Interviewer: A methionine on a helix, with charged residues to either side, marks this site on a type II toxin-antitoxin system RelE/ParE family toxin from Devosia sp.

The target sequence is: MRLKLSPAAKEDIYKTHEFGALAFGTRQADLYVDHLMDTLARVEQFPEAARERDEVAPPIRLWPYASHSICYRIEGDIVWVVRILHHSMDWRTEV

The starting nanobody is: DVQLVESGGGLVQPGGSLRLSCAASESISSFNFMAWYRQGPGEQRELVAVIFDDGGTYYADSVKGRFTISRDNAKNMVYLLMSNLRPEDTAVYYCNRPDDGPWGQGTQVTVSS

In silico complex, binder last:
Amino acid sequence: MRLKLSPAAKEDIYKTHEFGALAFGTRQADLYVDHLMDTLARVEQFPEAARERDEVAPPIRLWPYASHSICYRIEGDIVWVVRILHHSMDWRTEV
Amino acid sequence: DVQLVESGGGLVQPGGSLRLSCAASESISSFNFMAWYRQGPGEQRELVAVIFDDGGTYYADSVKGRFTISRDNAKNMVYLLMSNLRPEDTAVYYCNRPDDGPWGQGTQVTVSS
Repeated sequence: MRLKLSPAAKEDIYKTHEFGALAFGTRQADLYVDHLMDTLARVEQFPEAARERDEVAPPIRLWPYASHSICYRIEGDIVWVVRILHHSMDWRTEV
Repeated sequence: DVQLVESGGGLVQPGGSLRLSCAASESISSFNFMAWYRQGPGEQRELVAVIFDDGGTYYADSVKGRFTISRDNAKNMVYLLMSNLRPEDTAVYYCNRPDDGPWGQGTQVTVSS
């Protein structure tokens, strides 16, 4: 399978770095994103490890990463990352 | 199974420029992102820059405004144009994806006064 990031998910990465840099400094923000990219690689390898959540239609999978959830769907051979959302956000309204 | 070969490193003075190249053994047009990493002496490998399939980019703050990542899908190449180089940029630079197999040998960049 191949992982693809939506435009919104790419923007979520930029915003995550910006917030982290302001809150914790640029080195910590860089490390956070570095490890986020590693986690995306694991999602690509094992996309069915997270269960489908049917609170929304179509159902979505949430992969936890630190203070965020990687929100994605499996569409054929593509692991489609819809959003990368901080846990304080209501993922049901953002996906 | 994708082999990635880095080149273009060398010795430069502070403030100098280099362009690093990454040659892929397979088409990179299907990759959602490609990245440059670096590892300084005694340090852990760290992410430097990412280029996404739509041309969007991400940079670590330490290099933002000085480095430019680009890709040429027709040539299966990823580039890192480095300008205004500093001694702290001294490292072995690697091209990869986080989920792909073994790292290449990298290319050494040395910035010395």

Designer: Every structure and outcome here is a prediction, with no experimental measurement behind it. Numbering runs sequentially along each chain.

Interviewer: The first step makes the binder substitutions Ser30Thr, Asp54Ser and Asp99Glu. Ser30 grazes target Arg2, Asp54 salt-bridges target Lys10, and Asp99 brushes target Ala41 and Gln45. Would binding be weaker or stronger?

Designer: Much weaker, by prediction. No reliable pose emerges. Losing the salt bridge may contribute, but the substitutions cannot be separated.

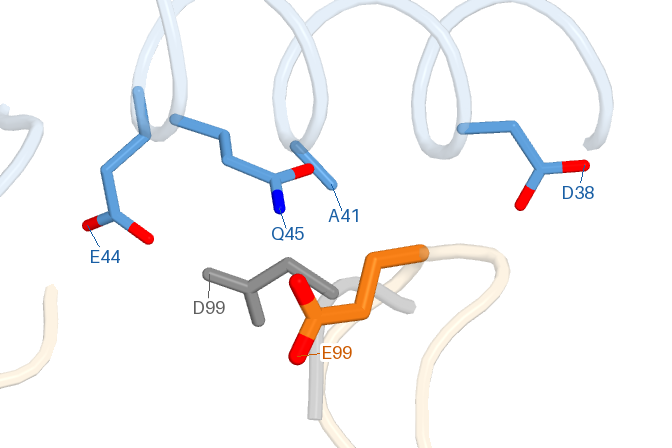
Asp99Glu near target Ala41, Glu44 and Gln45, with the old side chain gray, the new one orange and target residues blue. Each close-up shows one of several predicted models, with close polar atoms joined by dashes; the text follows the consensus of the predictions, so the two can differ.

Interviewer: Are Phe31Trp, Pro98Phe and Asp99Met tolerated together? Phe31 in CDR1 rests on target Arg2, while in CDR3, Pro98 meets target Met37 and Asp99 has only its light contacts.

Designer: No, predicted affinity drops. The binder's placement is uncertain, so contacts cannot explain why.

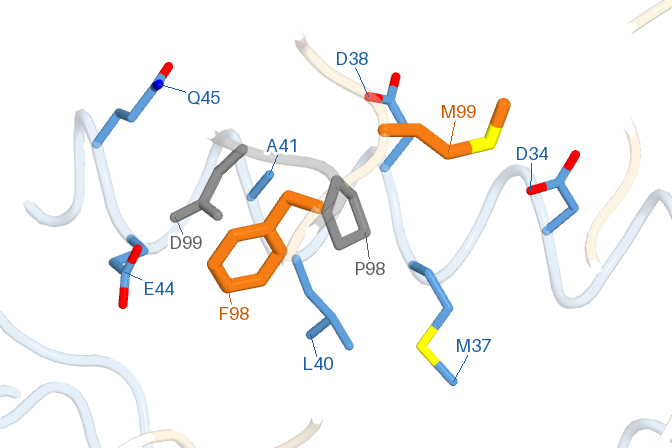
Pro98Phe and Asp99Met near target Met37, Ala41 and Glu44.

Interviewer: How does Phe52Ile with Thr57Ser stack up? In CDR2, Phe52 nestles among target Leu5, Lys10, Tyr14 and Met37, and Thr57 has a backbone hydrogen bond to Tyr14.

Designer: Far behind the start in modelled binding, with no dependable pose. Isoleucine may cover that patch less well than a broad ring.

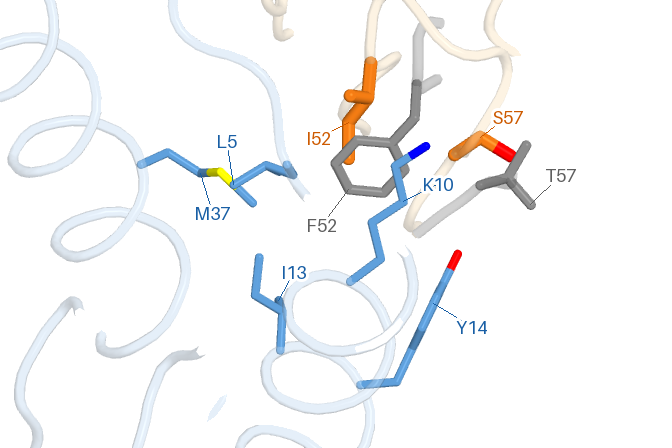
Phe52Ile and Thr57Ser near target Leu5, Lys10, Tyr14 and Met37.

Interviewer: Would Phe31Tyr, Asn32Val and Thr57Phe compromise the hold? The old residues contact target Arg2, Leu3 and Tyr14, respectively.

Designer: Yes, severely, the prediction says. With no settled arrangement, blame cannot be assigned.

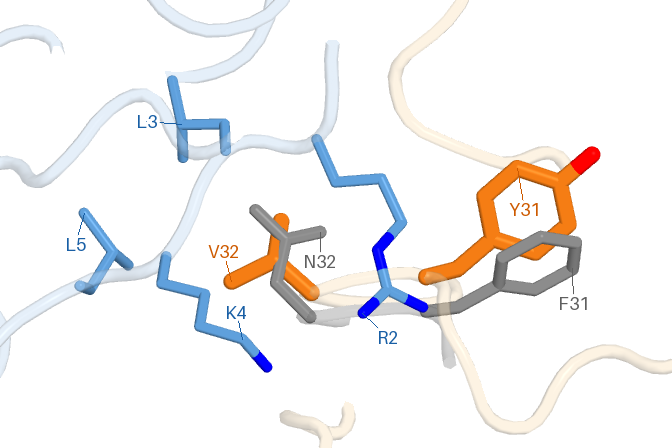
Asn32Val and Phe31Tyr beside target Arg2, Leu3 and Lys4.

Interviewer: Take Asn32Gln alone, where the asparagine lies against target Leu3. Weaker or stronger?

Designer: Weaker, most likely, and the computed pose is unreliable. The amide is retained, so the extra length may fit poorly beside this target strand.

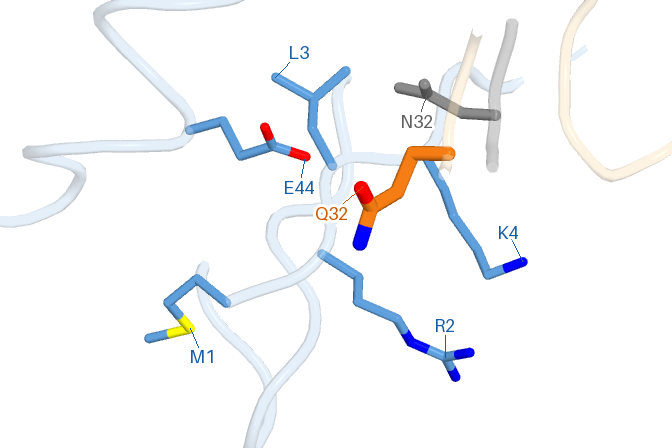
Asn32Gln beside target Arg2, Leu3 and Lys4.

Interviewer: Does affinity survive Ser30Arg with Val50Thr? Ser30 skims target Arg2, and Val50 in CDR2 just reaches target Met37.

Designer: No, a large loss is predicted, without a clear pose. Arginine near arginine could repel, and polar threonine may suit methionine poorly.

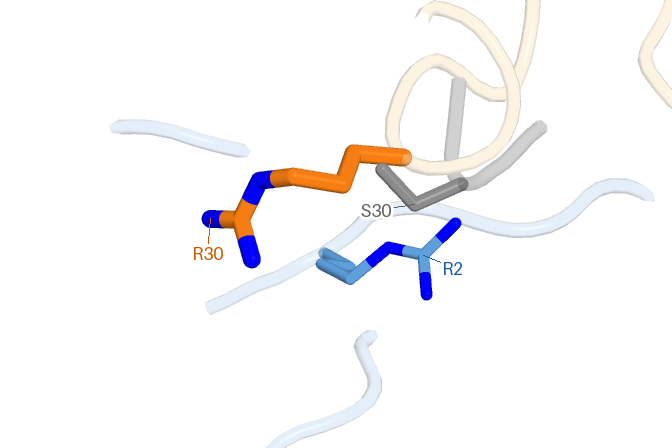
Ser30Arg near target Arg2.

Interviewer: Where does Pro98Tyr stand, replacing the proline against target Met37?

Designer: Far behind on predicted binding, with placement unresolved. Both aromatic replacements here accompany losses, suggesting that the loop needs proline's compactness or rigidity.

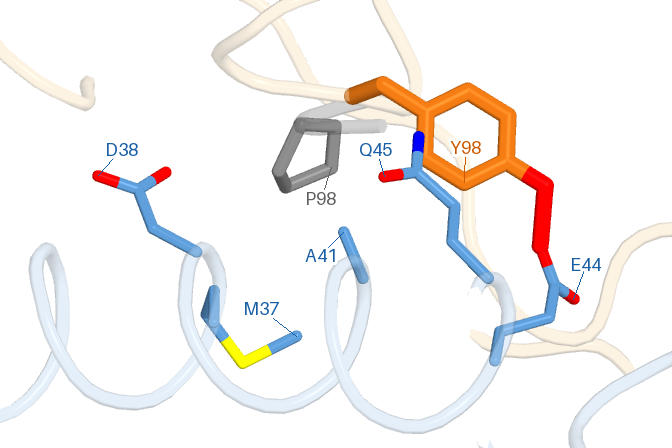
Pro98Tyr near target Met37, Asp38 and Ala41.

Interviewer: Would Asn32Leu with Asp99Val loosen the grip? Asn32 leans on target Leu3, and Asp99 lightly meets target Ala41 and Gln45.

Designer: Yes, it is expected to loosen greatly. There is no trustworthy pose to explain it, and the start remains the working design.

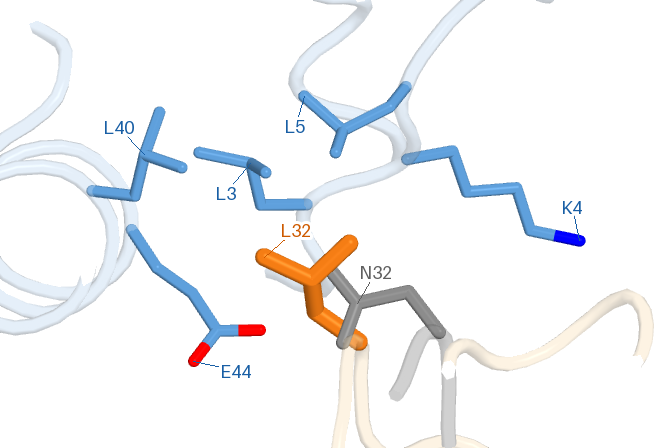
Asn32Leu beside target Leu3, Lys4 and Leu5.

Interviewer: Phe33Tyr changes a CDR1 ring that only grazes target Leu5. Would it bind more weakly or more strongly?

Designer: More strongly, by prediction, so this becomes the working design. Tyr33 now lies against Met37, the target's helical methionine. The added hydroxyl may favor a ring position that packs better.

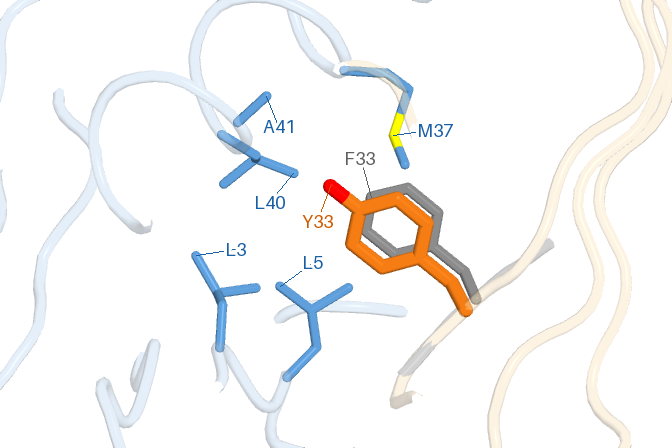
Phe33Tyr near target Leu5, Met37 and Leu40.

Interviewer: Is Ser30Arg with Phe52Val tolerated? Ser30 hardly reaches target Arg2, while Phe52 now rests on target Leu5 and Lys10.

Designer: No, computed affinity falls sharply and no pose is convincing. Both positions figure in earlier losses, so either could be responsible.

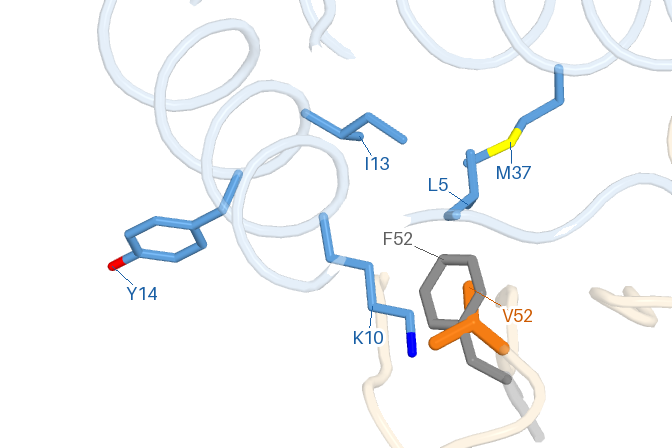
Phe52Val near target Leu5, Lys10 and Tyr14.

Interviewer: How does the combination of Asn32Asp, Tyr33Asn and Phe52Gly compare? Asn32 touches target Leu3 and Lys4, Tyr33 target Met37, and Phe52 target Leu5 and Lys10.

Designer: Far behind the working design in predicted binding, with no secure placement. Removing both rings plausibly strips away much of the hydrophobic contact.

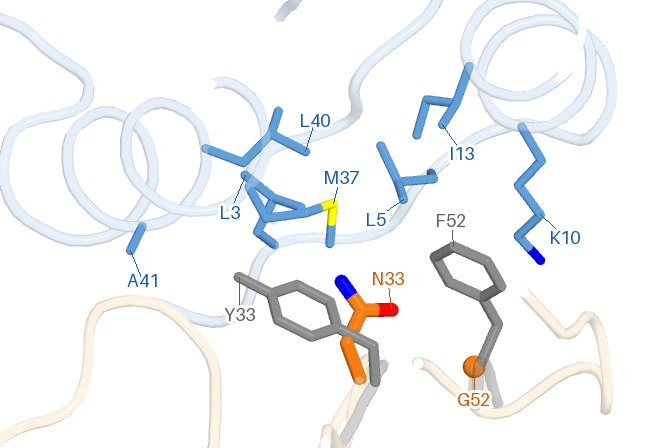
Tyr33Asn and Phe52Gly, laid onto the earlier design's pose, near target Leu5, Lys10 and Met37.

Interviewer: Would Asp54Tyr compromise the hold? This CDR2 aspartate sits against target Lys10 and pairs with its charge.

Designer: Yes, badly, in the prediction, and the pose becomes uncertain. Tyrosine, like serine earlier, cannot form the salt bridge, which suggests that negative charge matters here.

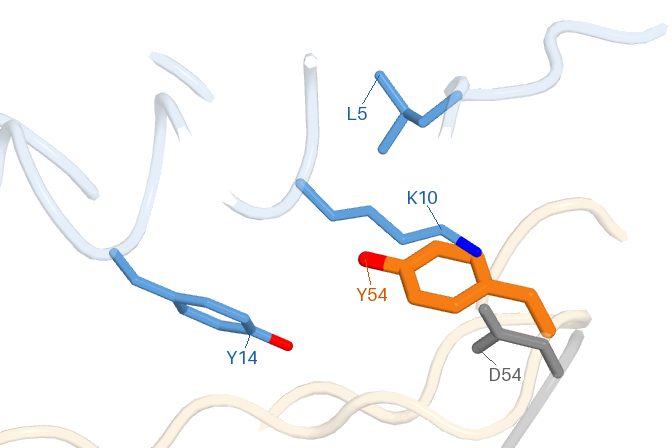
Asp54Tyr, laid onto the earlier design's pose, near target Leu5, Lys10 and Tyr14.

Interviewer: This step pairs Thr57Ile with Asp99Ser. Thr57 has its backbone bond to target Tyr14, and Asp99 now sits close to target Glu44. Weaker or stronger?

Designer: Stronger is the prediction, and both substitutions enter the working design. Ile57 keeps the backbone bond. Ser99 fits against target Ala41 and Glu44 and hydrogen-bonds to the latter, though binder Phe52 loses target Leu5. Trading charge repulsion for a hydrogen bond is a plausible reason, but neither substitution is tested alone.

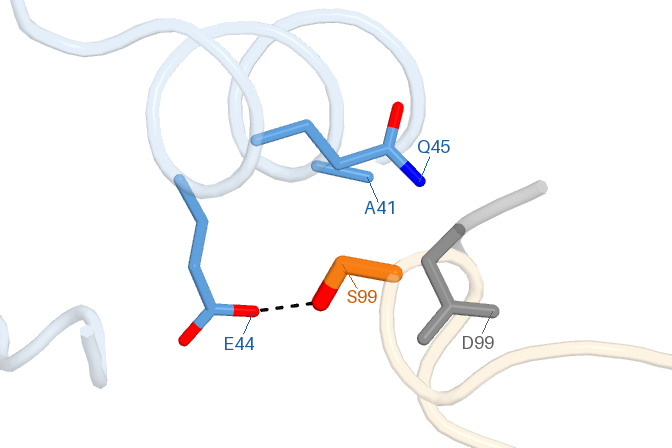
Asp99Ser near target Ala41, Glu44 and Gln45.

Interviewer: Are Asn32Asp, Ile57Thr and Asp100Tyr tolerated? Asn32 rests on target Lys4, Ile57 bonds to target Tyr14, and Asp100 in CDR3 salt-bridges target Arg2.

Designer: Yes, and predicted affinity even improves greatly, so all are carried forward. Asp32 stays against Lys4, Thr57 has no persistent contact, Tyr100 lies on Arg2, and binder Phe52 regains target Leu5. Aspartate may complement the lysine's charge, and a ring can suit arginine's flat end, but the individual contributions are unknown.

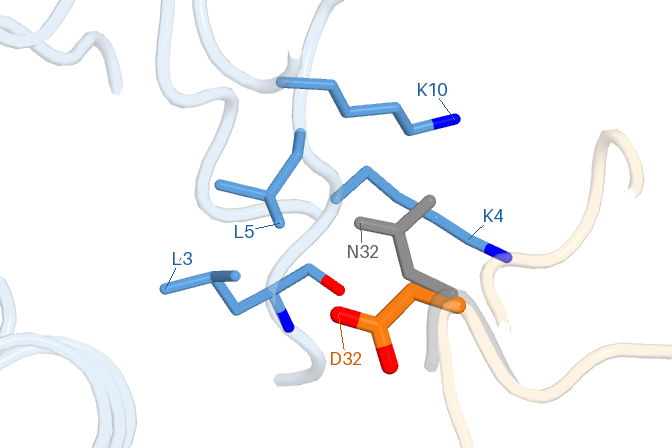
Asn32Asp near target Leu3, Lys4 and Leu5.

Interviewer: How does Tyr33Met with Arg97Gln stack up? Tyr33 covers target Met37, and Arg97 in CDR3 salt-bridges target Glu44.

Designer: Far behind in modelled binding. Met33 meets target Leu5 instead, and Gln97 merely brushes target Arg2. Binder Leu47 loses Met37, and Tyr100 loses Arg2. New backbone-mediated hydrogen bonds, from Asp32 to target Leu5 and Thr57 to target Tyr14, apparently cannot make up for the missing ring and salt bridge.

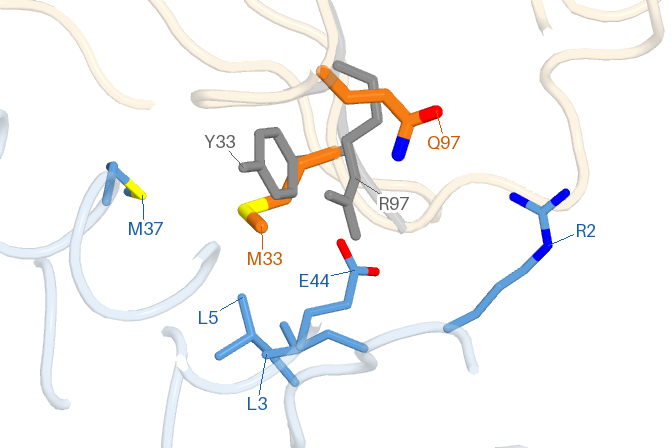
Tyr33Met and Arg97Gln near target Arg2, Leu5, Met37 and Glu44.

Interviewer: Would Tyr59Ser with Ser99Ile weaken the hold? Tyr59 in CDR2 skims target His17, and Ser99 now only grazes target Ala41, Glu44 and Gln45.

Designer: Yes, weakening is expected, so neither is kept. Ser59 has no lasting contact, and Ile99 presses on Ala41 and Glu44. Binder Ser30 and Asp32 gain hydrogen bonds to target Arg2 and the Leu5 backbone, and Val50 meets target Met37, but Tyr100 leaves Arg2. That loss may matter, though the contacts give no clear explanation.

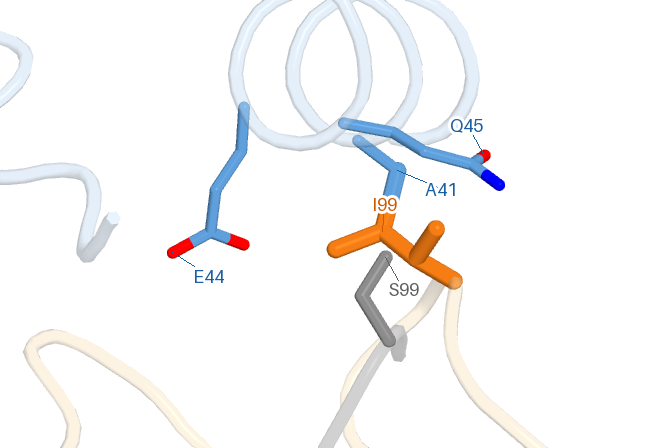
Ser99Ile near target Ala41, Glu44 and Gln45.

Interviewer: Which design comes out best overall?

Designer: The one carrying Asn32Asp, Phe33Tyr, Asp99Ser and Asp100Tyr, with position 57 back to threonine. It is predicted to bind far better than the start, with a confidently modelled interface.

Its sequence is: DVQLVESGGGLVQPGGSLRLSCAASESISSFDYMAWYRQGPGEQRELVAVIFDDGGTYYADSVKGRFTISRDNAKNMVYLLMSNLRPEDTAVYYCNRPSYGPWGQGTQVTVSS

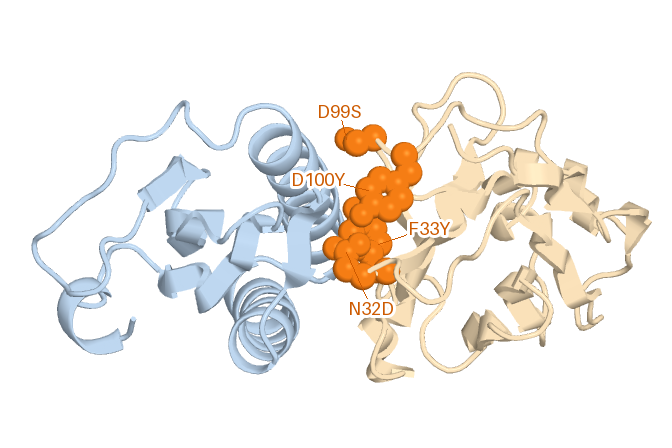
The final complex, target pale blue and binder pale orange, with side chains that differ from the start as orange spheres.

Interviewer: What does this target want from a binder?

Designer: The predictions favor aromatic packing flanked by complementary charges. The binder's rings are Tyr33 on target Met37, Phe52 on target Leu5 and Lys10, and Tyr100 on target Arg2. Binder Asp53 and Asp54 pair with target Lys10, and Arg97 with target Glu44. The best design also has aspartate at 32 beside target Lys4 and a small, neutral serine at 99, though these, like Tyr100, appear only in combinations.

Binder Leu47, Tyr58 and framework residues 60 to 62 extend the interface along the target's helices, but are never varied. The predictions disfavor aromatic bulk at 98, glutamine at 32 and losing the acid at 54. Less certainly, since the evidence comes from combined substitutions, they argue against arginine at 30, removing the rings at 33 and 52, or neutralizing Arg97.